# Mutating a minibinder against a putative thymidylate synthase

The target is a putative thymidylate synthase from Methanocaldococcus jannaschii.

Target sequence: MLCIKKPSVASAFNELIPKILKDGEVVETEFEERTKEIRNTIIEITNPKLKKVPEKYPLGEKAVEEYTKNLLYGSKNVFSYDYHQRLFEYPYADEKINQIDYIIEKLNQQKNSRRAVAITWNPKIDIEVSRDERGSVPCLQLVQFLIRNGKLYQTVIFRSNDALLAFVSNAIGLITLGEYIAKKVGVGYGTYTHHAISMHIYVDRDFDYIKKYFPECLKYLW

The binder is a 66-residue minibinder that starts as: MKLTDDEIRKKARKFLKKFYKKVGNKEIFKSLYELIKKEFSDDDDDDLEKIFKEAIILILFLINSE

Computed backbone of the complex, before any changes:
Amino acid sequence: MLCIKKPSVASAFNELIPKILKDGEVVETEFEERTKEIRNTIIEITNPKLKKVPEKYPLGEKAVEEYTKNLLYGSKNVFSYDYHQRLFEYPYADEKINQIDYIIEKLNQQKNSRRAVAITWNPKIDIEVSRDERGSVPCLQLVQFLIRNGKLYQTVIFRSNDALLAFVSNAIGLITLGEYIAKKVGVGYGTYTHHAISMHIYVDRDFDYIKKYFPECLKYLW
Amino acid sequence: MKLTDDEIRKKARKFLKKFYKKVGNKEIFKSLYELIKKEFSDDDDDDLEKIFKEAIILILFLINSE
Repeated sequence: MLCIKKPSVASAFNELIPKILKDGEVVETEFEERTKEIRNTIIEITNPKLKKVPEKYPLGEKAVEEYTKNLLYGSKNVFSYDYHQRLFEYPYADEKINQIDYIIEKLNQQKNSRRAVAITWNPKIDIEVSRDERGSVPCLQLVQFLIRNGKLYQTVIFRSNDALLAFVSNAIGLITLGEYIAKKVGVGYGTYTHHAISMHIYVDRDFDYIKKYFPECLKYLW
Repeated sequence: MKLTDDEIRKKARKFLKKFYKKVGNKEIFKSLYELIKKEFSDDDDDDLEKIFKEAIILILFLINSE
């Protein structure tokens, strides 16, 4: 278990990556690739308006921009799913459920609610897809909001989170969604909490990047 | 274009491998755009920007589905 409390996503990333490389357990995935993993990594961002993309994030500012646009507004794409669809257009029978509109409505009616929850996992679709190791199923599982003392607190749960390539885009994008919701409900944005059940780095896939940008951590990869 | 998830995953991993092999050529990993621009074309900014956006979208799908 790993707990990080930092002002910004950038400062959290800078702590997270070395800690996983140093203290992570070696786990071979169902894709037959070696990872370093810390189960139940929980990260609290205390000043989430600080949205600087960390210098050592491999995908850079453009990836954060594209991820955030897709999350909030959707896009035309060739994918079997995306998080925008699962959050704003959740597939249920022949209908689509806008869970974000529900959350805004619920919090407008009852600011202290514990029921402002959205999910992405769909048992009817994702269980069958997941039976095939090549199937794609959402890593983000749940988003929940609480309003306390006039501020919106956001918590997210990931079953799986790529610390090096996904965390920065995920966190900044989801914070931006939370800020949108806070504005629609008429409250300030509080903190962002990111819970990854499997927080990991693909140490063989990403070795050349780690060698160049995290050379002090190479001694942990023997 | 309607690609299977497996085809998307293979394209994303192939692109990621090419991206990492270019580490050090420009020292700019804050902007995926600059590295992808050099990888695909030196001469046509319109086509390169399309390819760059599509490659980012493919990588983001891969890392959010595993």

The site on the target combines nonpolar residues such as Leu59, Ala63, Phe79 and Leu165 with charged ones such as Glu33, Lys62, Glu66 and Lys212. All structures and binding outcomes here are computed rather than measured.

Each design mutates the incumbent, the best binder so far, and is compared with it. The first incumbent is the starting binder, which cannot be placed reliably on the target.

## Isoleucine 28 to aspartate and isoleucine 57 to leucine

All told, this double variant is predicted to bind more strongly, and it becomes the incumbent. The binder now takes a defined position, with Leu57, in its third helix, against the target's Glu66, Asn70 and Phe79. Its loop residue Asp28 finds no lasting partner. Because the mutations arrive together, neither can claim the gain alone.

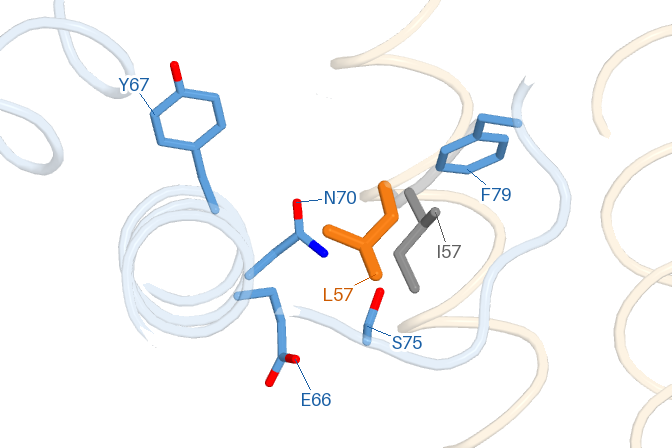
Isoleucine 57 to leucine, with the old side chain gray, the new one orange and target residues, including Glu66, Asn70 and Phe79, blue. In every panel, a dashed line is a polar contact in that particular model; a bond that most other predictions lack is treated as absent in the text.

## Isoleucine 63 to methionine

If isoleucine 63 to methionine is tested, it is expected to fall behind the incumbent. The binder's Ile63, in the third helix, rests against the target's Leu165 and Ala166, whereas methionine leaves the binder's placement uncertain. A compact, branched side chain may suit this patch better than a long, flexible one. Isoleucine stays.

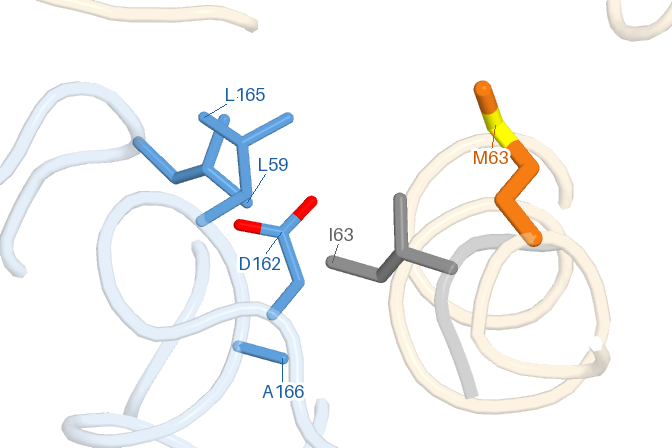
Isoleucine 63 to methionine, beside target Leu59, Asp162, Leu165 and Ala166.

## Leucine 60 to tyrosine

The short prediction for leucine 60 to tyrosine: likely no change. In the binder's third helix, Leu60 touches the target's Leu59, Tyr67 and Ser169. Tyrosine keeps these partners, reaches target Ala63 and hydrogen-bonds to target Tyr57 and Ser169. The additions bring no net benefit, so leucine stays.

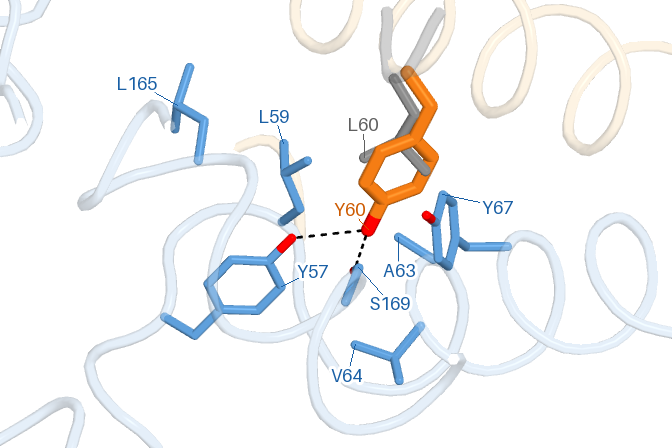
Leucine 60 to tyrosine, among target Tyr57, Leu59, Tyr67 and Ser169.

## Phenylalanine 29 to glutamate and leucine 62 to glutamate

All told, this variant is predicted to bind no differently, and it is set aside. The binder's loop residue Phe29 lies against target Pro58 and Leu59, while glutamate only grazes target Lys212. Binder position 62, in the third helix, has no regular partner either way. New hydrogen bonds from the loop's backbone to target Asp208 may help offset the lost packing.

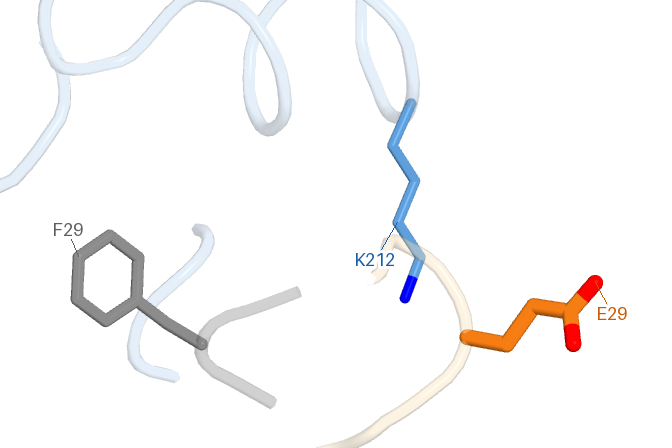
Phenylalanine 29 to glutamate near target Lys212, with the old binder overlaid on the new pose.

## Isoleucine 56 to leucine

If isoleucine 56 to leucine is tested, it is expected to come out ahead, so it joins the incumbent. At this third-helix position, isoleucine touches target Ala63, while leucine also reaches target Lys62. Branching farther from the backbone may improve the fit.

In the binder's loop, Asp28 gains a salt bridge to target Lys212, Phe29 meets target Leu165, and Lys30 hydrogen-bonds to the backbone of target Tyr57.

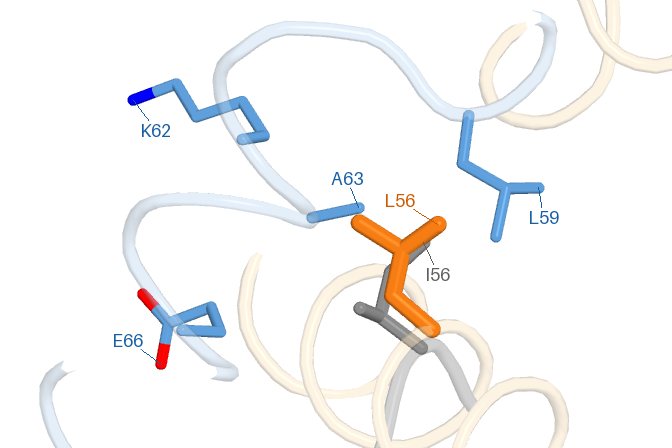
Isoleucine 56 to leucine, beside target Leu59, Lys62, Ala63 and Glu66.

## Glutamate 27 to isoleucine

The short prediction for glutamate 27 to isoleucine: likely worse binding. The binder's loop residue Glu27 has no stable partner, and isoleucine adds only a hydrogen bond from its backbone to target Tyr209. The loop contacts just gained by binder Asp28, Phe29 and Lys30 disappear, which may explain the decline. Glutamate stays.

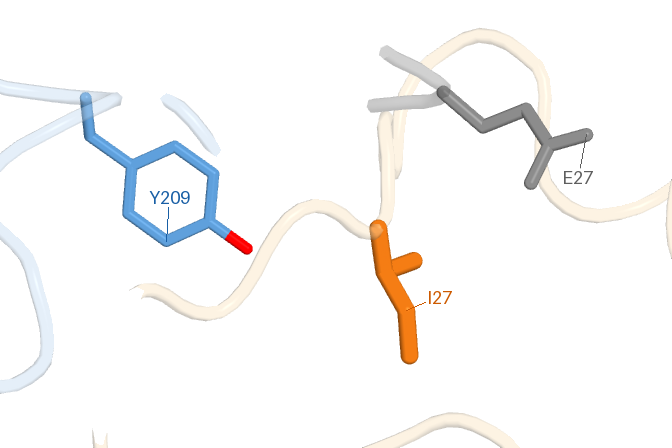
Glutamate 27 to isoleucine near target Tyr209, with the old binder overlaid on the new pose.

## Phenylalanine 61 to glutamate and glutamate 66 to glutamine

All told, this pair leaves predicted binding about the same and is not kept. The binder's third-helix Phe61 touches target Phe79, Tyr81 and Ser136, of which glutamate retains only Phe79. At the binder's tip, Gln66 stays against target Phe31 but loses hydrogen bonds to target Ser160 and Tyr202. The contacts do not explain why these losses are tolerated.

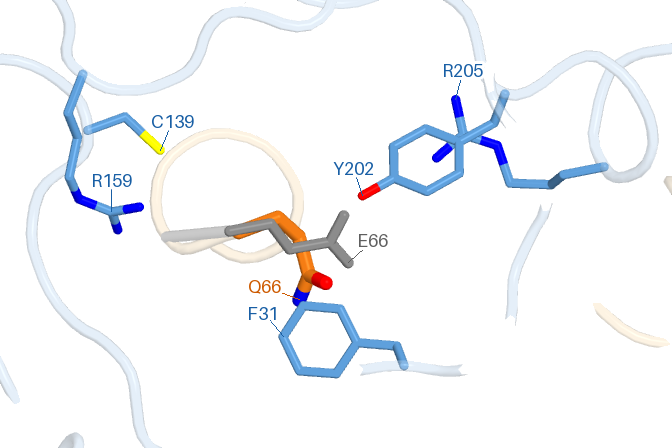
Glutamate 66 to glutamine, near target Phe31, Arg159 and Tyr202.

## Glycine 24 to histidine and lysine 53 to valine

If these mutations are tested together, they are expected to trail the incumbent, so both are dropped. In the binder's loop, Gly24 just brushes target Asp208, while histidine touches target Arg205 and hydrogen-bonds to its backbone. In the third helix, valine still touches target Glu66 but cannot form lysine's salt bridge with it. Losing either that charge pair or glycine's flexibility could be responsible.

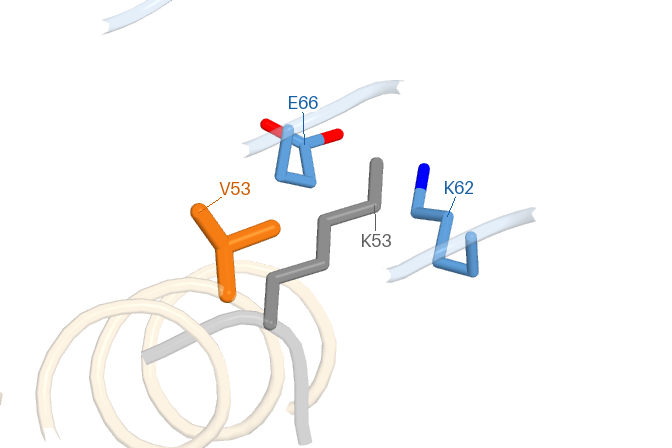
Lysine 53 to valine, beside target Lys62 and Glu66.

## Leucine 60 to phenylalanine

The short prediction for leucine 60 to phenylalanine: likely worse binding. Both side chains meet target Leu59, Ala63, Tyr67 and Ser169, so the local partners do not explain it. Perhaps a ring fits less comfortably here, a cost that tyrosine could repay with hydrogen bonds. Leucine stays.

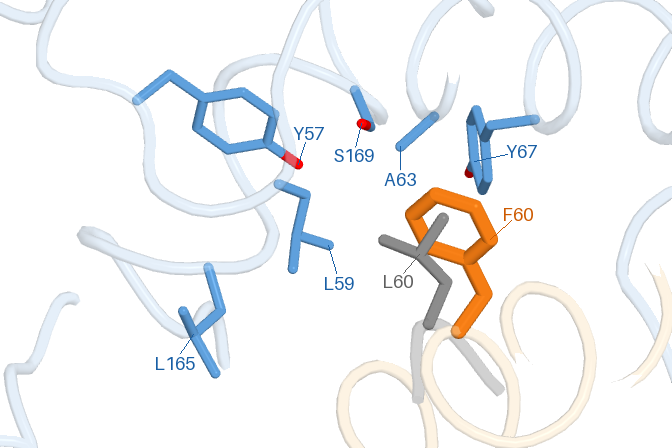
Leucine 60 to phenylalanine, among target Leu59, Ala63, Tyr67 and Ser169.

## Aspartate 5 to glutamate

All told, the aspartate 5 to glutamate variant is predicted to bind no differently. Asp5, in the binder's first helix, only skims target Lys76, and glutamate makes no persistent contact. Keeping the same charge at the edge of the interface seems to matter little, and aspartate remains.

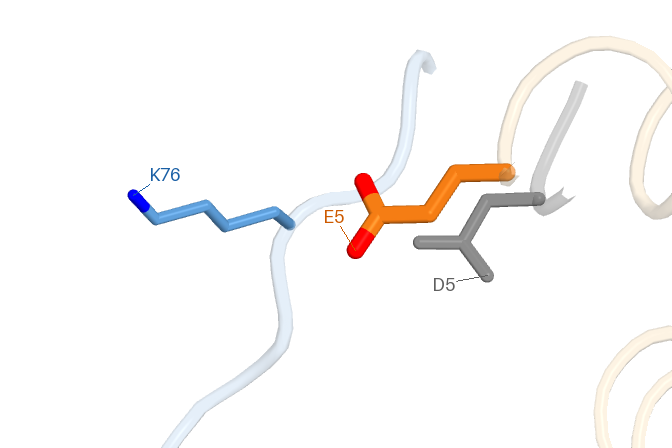
Aspartate 5 to glutamate, near target Lys76.

## Glutamate 66 to arginine

If glutamate 66 to arginine is tested, it is expected to beat the incumbent, and it is carried forward. The binder's last residue keeps its contact with target Phe31 and its backbone hydrogen bond to target Arg159, and now forms a salt bridge with target Glu33. That pairing, unavailable to glutamate or glutamine, plausibly outweighs the nearby positive charge of target Arg205 and the lost hydrogen bonds to target Ser160 and Tyr202.

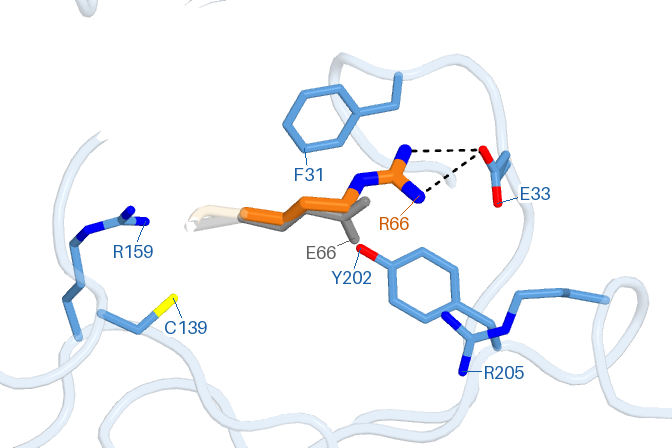
Glutamate 66 to arginine, among target Phe31, Glu33, Arg159 and Arg205.

## Aspartate 47 to asparagine

The short prediction for aspartate 47 to asparagine: likely no change. Neither side chain at this third-helix position engages the target consistently, which may be why removing the charge has little effect. The incumbent stands.

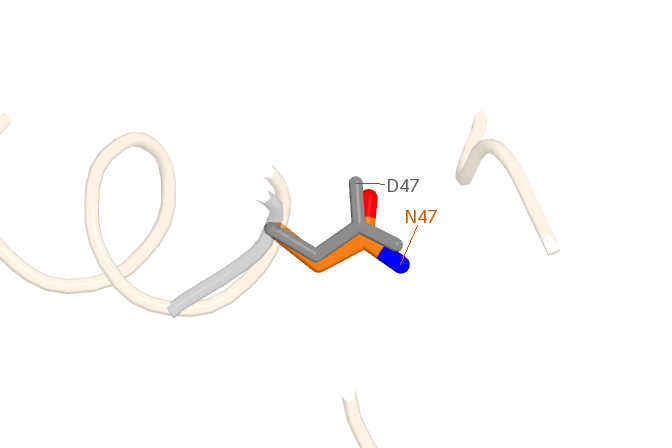
Aspartate 47 to asparagine, with no target residue near enough to draw.

## Glutamate 27 to isoleucine and phenylalanine 29 to alanine

All told, this variant is predicted to match the incumbent, and it is not adopted. The binder's Ile27 now lies against target Pro58, Leu165, Asp206 and Tyr209. Its Ala29 loses target Leu165, keeps target Leu59 and forms a backbone hydrogen bond with target Pro58. Isoleucine, unfavorable alone, may be filling space that the phenylalanine ring vacates.

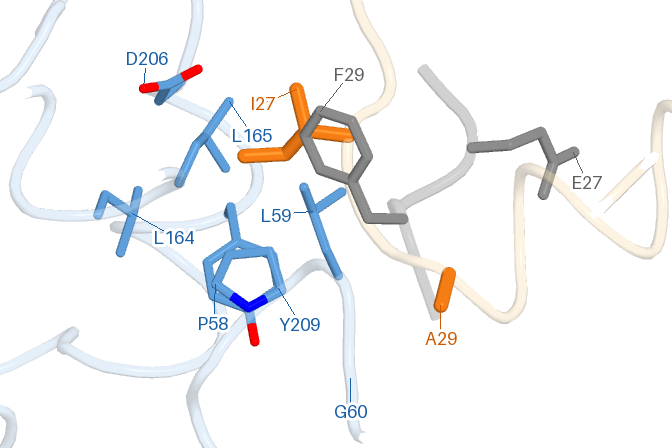
Phenylalanine 29 to alanine and glutamate 27 to isoleucine, near target Pro58, Leu59, Leu165 and Tyr209.

## Arginine 9 to phenylalanine and glutamate 27 to isoleucine

If this pair is tested, it is expected to come out behind, so the incumbent holds. In the binder's first helix, Arg9 hydrogen-bonds to the backbone of target Lys76, whereas phenylalanine leans on target Lys76, Asn77 and Val78. Binder Ile27 again bonds to target Tyr209 through its backbone. Since that mutation is unfavorable alone, phenylalanine's share is unclear.

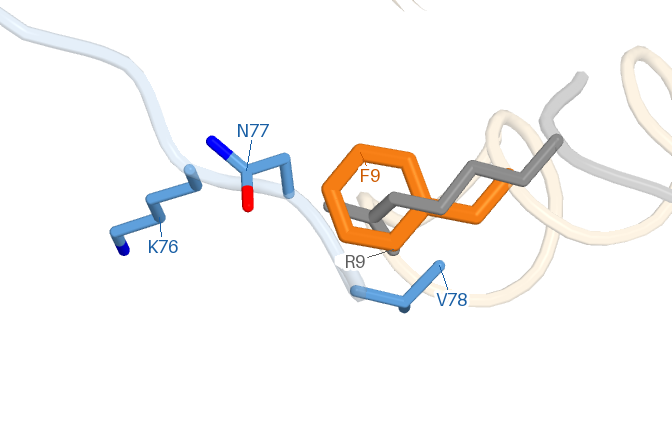
Arginine 9 to phenylalanine, beside target Lys76, Asn77 and Val78.

## Arginine 9 to tyrosine and glutamate 49 to glutamine

The short prediction for these mutations: likely worse binding. Tyrosine trades arginine's hydrogen bond to target Lys76 for contact with target Val78. In the binder's third helix, neutral glutamine gives up a salt bridge with target Lys62. Either polar loss could matter, and neither mutation is kept.

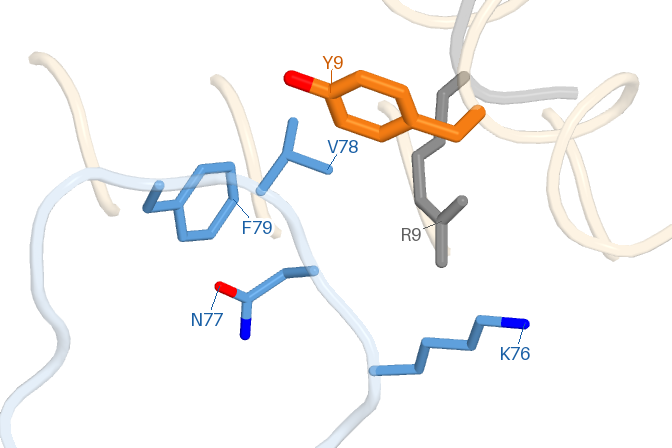
Arginine 9 to tyrosine, beside target Lys76, Asn77, Val78 and Phe79.

## Lysine 17 to glutamate

All told, the lysine 17 to glutamate variant is predicted to bind no differently. This first-helix position has no sustained contact with the target before or after, so reversing its charge probably goes unfelt. Lysine remains.

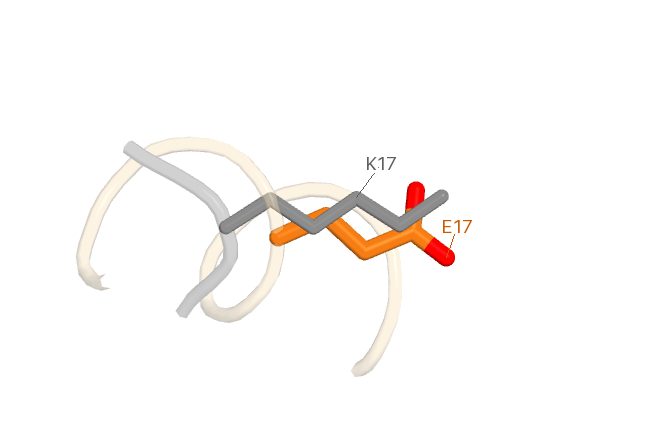
Lysine 17 to glutamate, with no target residue near enough to draw.

## Aspartate 5 to tryptophan

If aspartate 5 to tryptophan is tested, it is expected to trail the incumbent. The large ring makes fuller contact with target Lys76, but binder Asp28 loses its hold on target Tyr213. Bulk at this edge may disturb how the binder sits, though the contacts do not settle the cause. Aspartate stays.

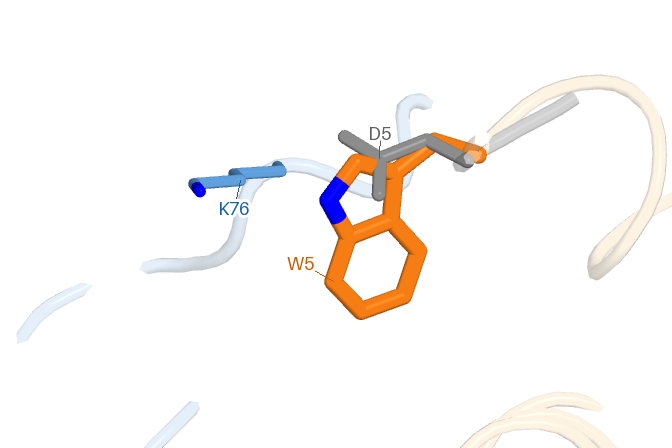
Aspartate 5 to tryptophan, beside target Lys76.

## Leucine 57 to histidine

The short prediction for leucine 57 to histidine: likely no change. Leucine rests on target Glu66, while histidine touches target Asn77 and Val78 and hydrogen-bonds to the former's backbone. The binder shifts, its Asp28 leaving target Lys212 and Tyr213 as its Phe19 and Tyr20 reach target Leu59 and Leu165, respectively. These exchanges may cancel, and leucine stays.

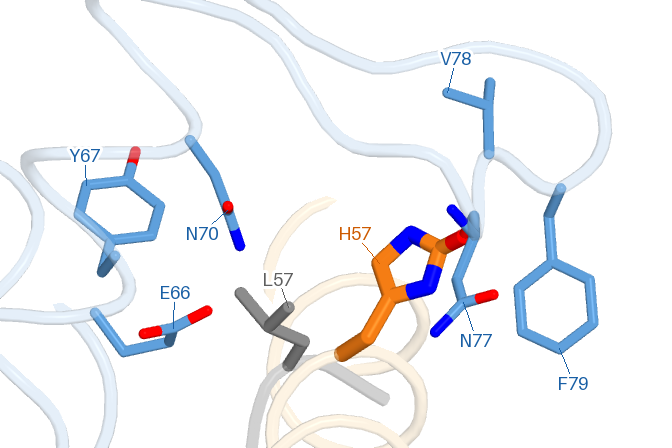
Leucine 57 to histidine, near target Glu66, Asn77, Val78 and Phe79.

## The resulting design

The best design overall is: MKLTDDEIRKKARKFLKKFYKKVGNKEDFKSLYELIKKEFSDDDDDDLEKIFKEALLLILFLINSR

It carries isoleucine 28 to aspartate, isoleucine 56 to leucine, isoleucine 57 to leucine and glutamate 66 to arginine. It is predicted to bind far better than the start, with moderate confidence in the modelled interface.

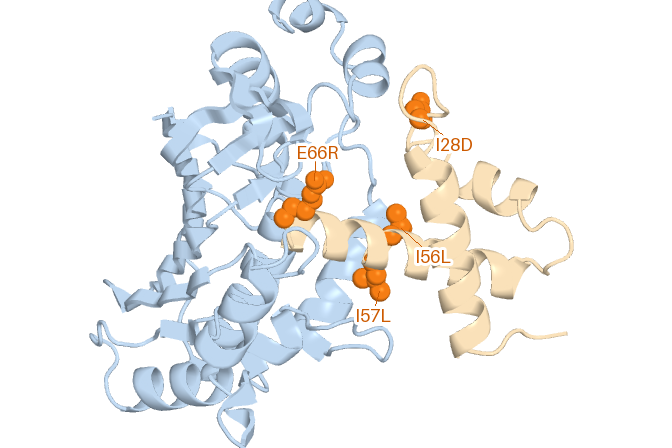
The final complex, with the target pale blue, the binder pale orange and side chains that differ from the start as orange spheres.

## What this target wants from a binder

The predictions favor a third helix with an aliphatic face: Leu56 against target Lys62 and Ala63, Leu60 among target Leu59, Ala63 and Tyr67, and Ile63 on target Leu165 and Ala166. Binder Leu57 and Phe61 extend this face but appear more tolerant of change.

Around it, the predictions favor complementary polar groups, most clearly binder Arg66 facing target Glu33. The binder's Asn64 and Ser65 supply hydrogen bonds nearby, though neither is varied. Its Glu49 and Lys53 seem worth keeping opposite target Lys62 and Glu66, on the evidence of paired mutations only. In the binder's loop, Phe29 covers nonpolar surface and Asp28 pairs with target Lys212, although some designs lose these contacts at no predicted cost.

The predictions disfavor methionine at binder position 63, phenylalanine at 60, tryptophan at 5, and isoleucine at 27 while Phe29 remains. Overall, they reward well-fitting aliphatic side chains and matched charges more than added bulk.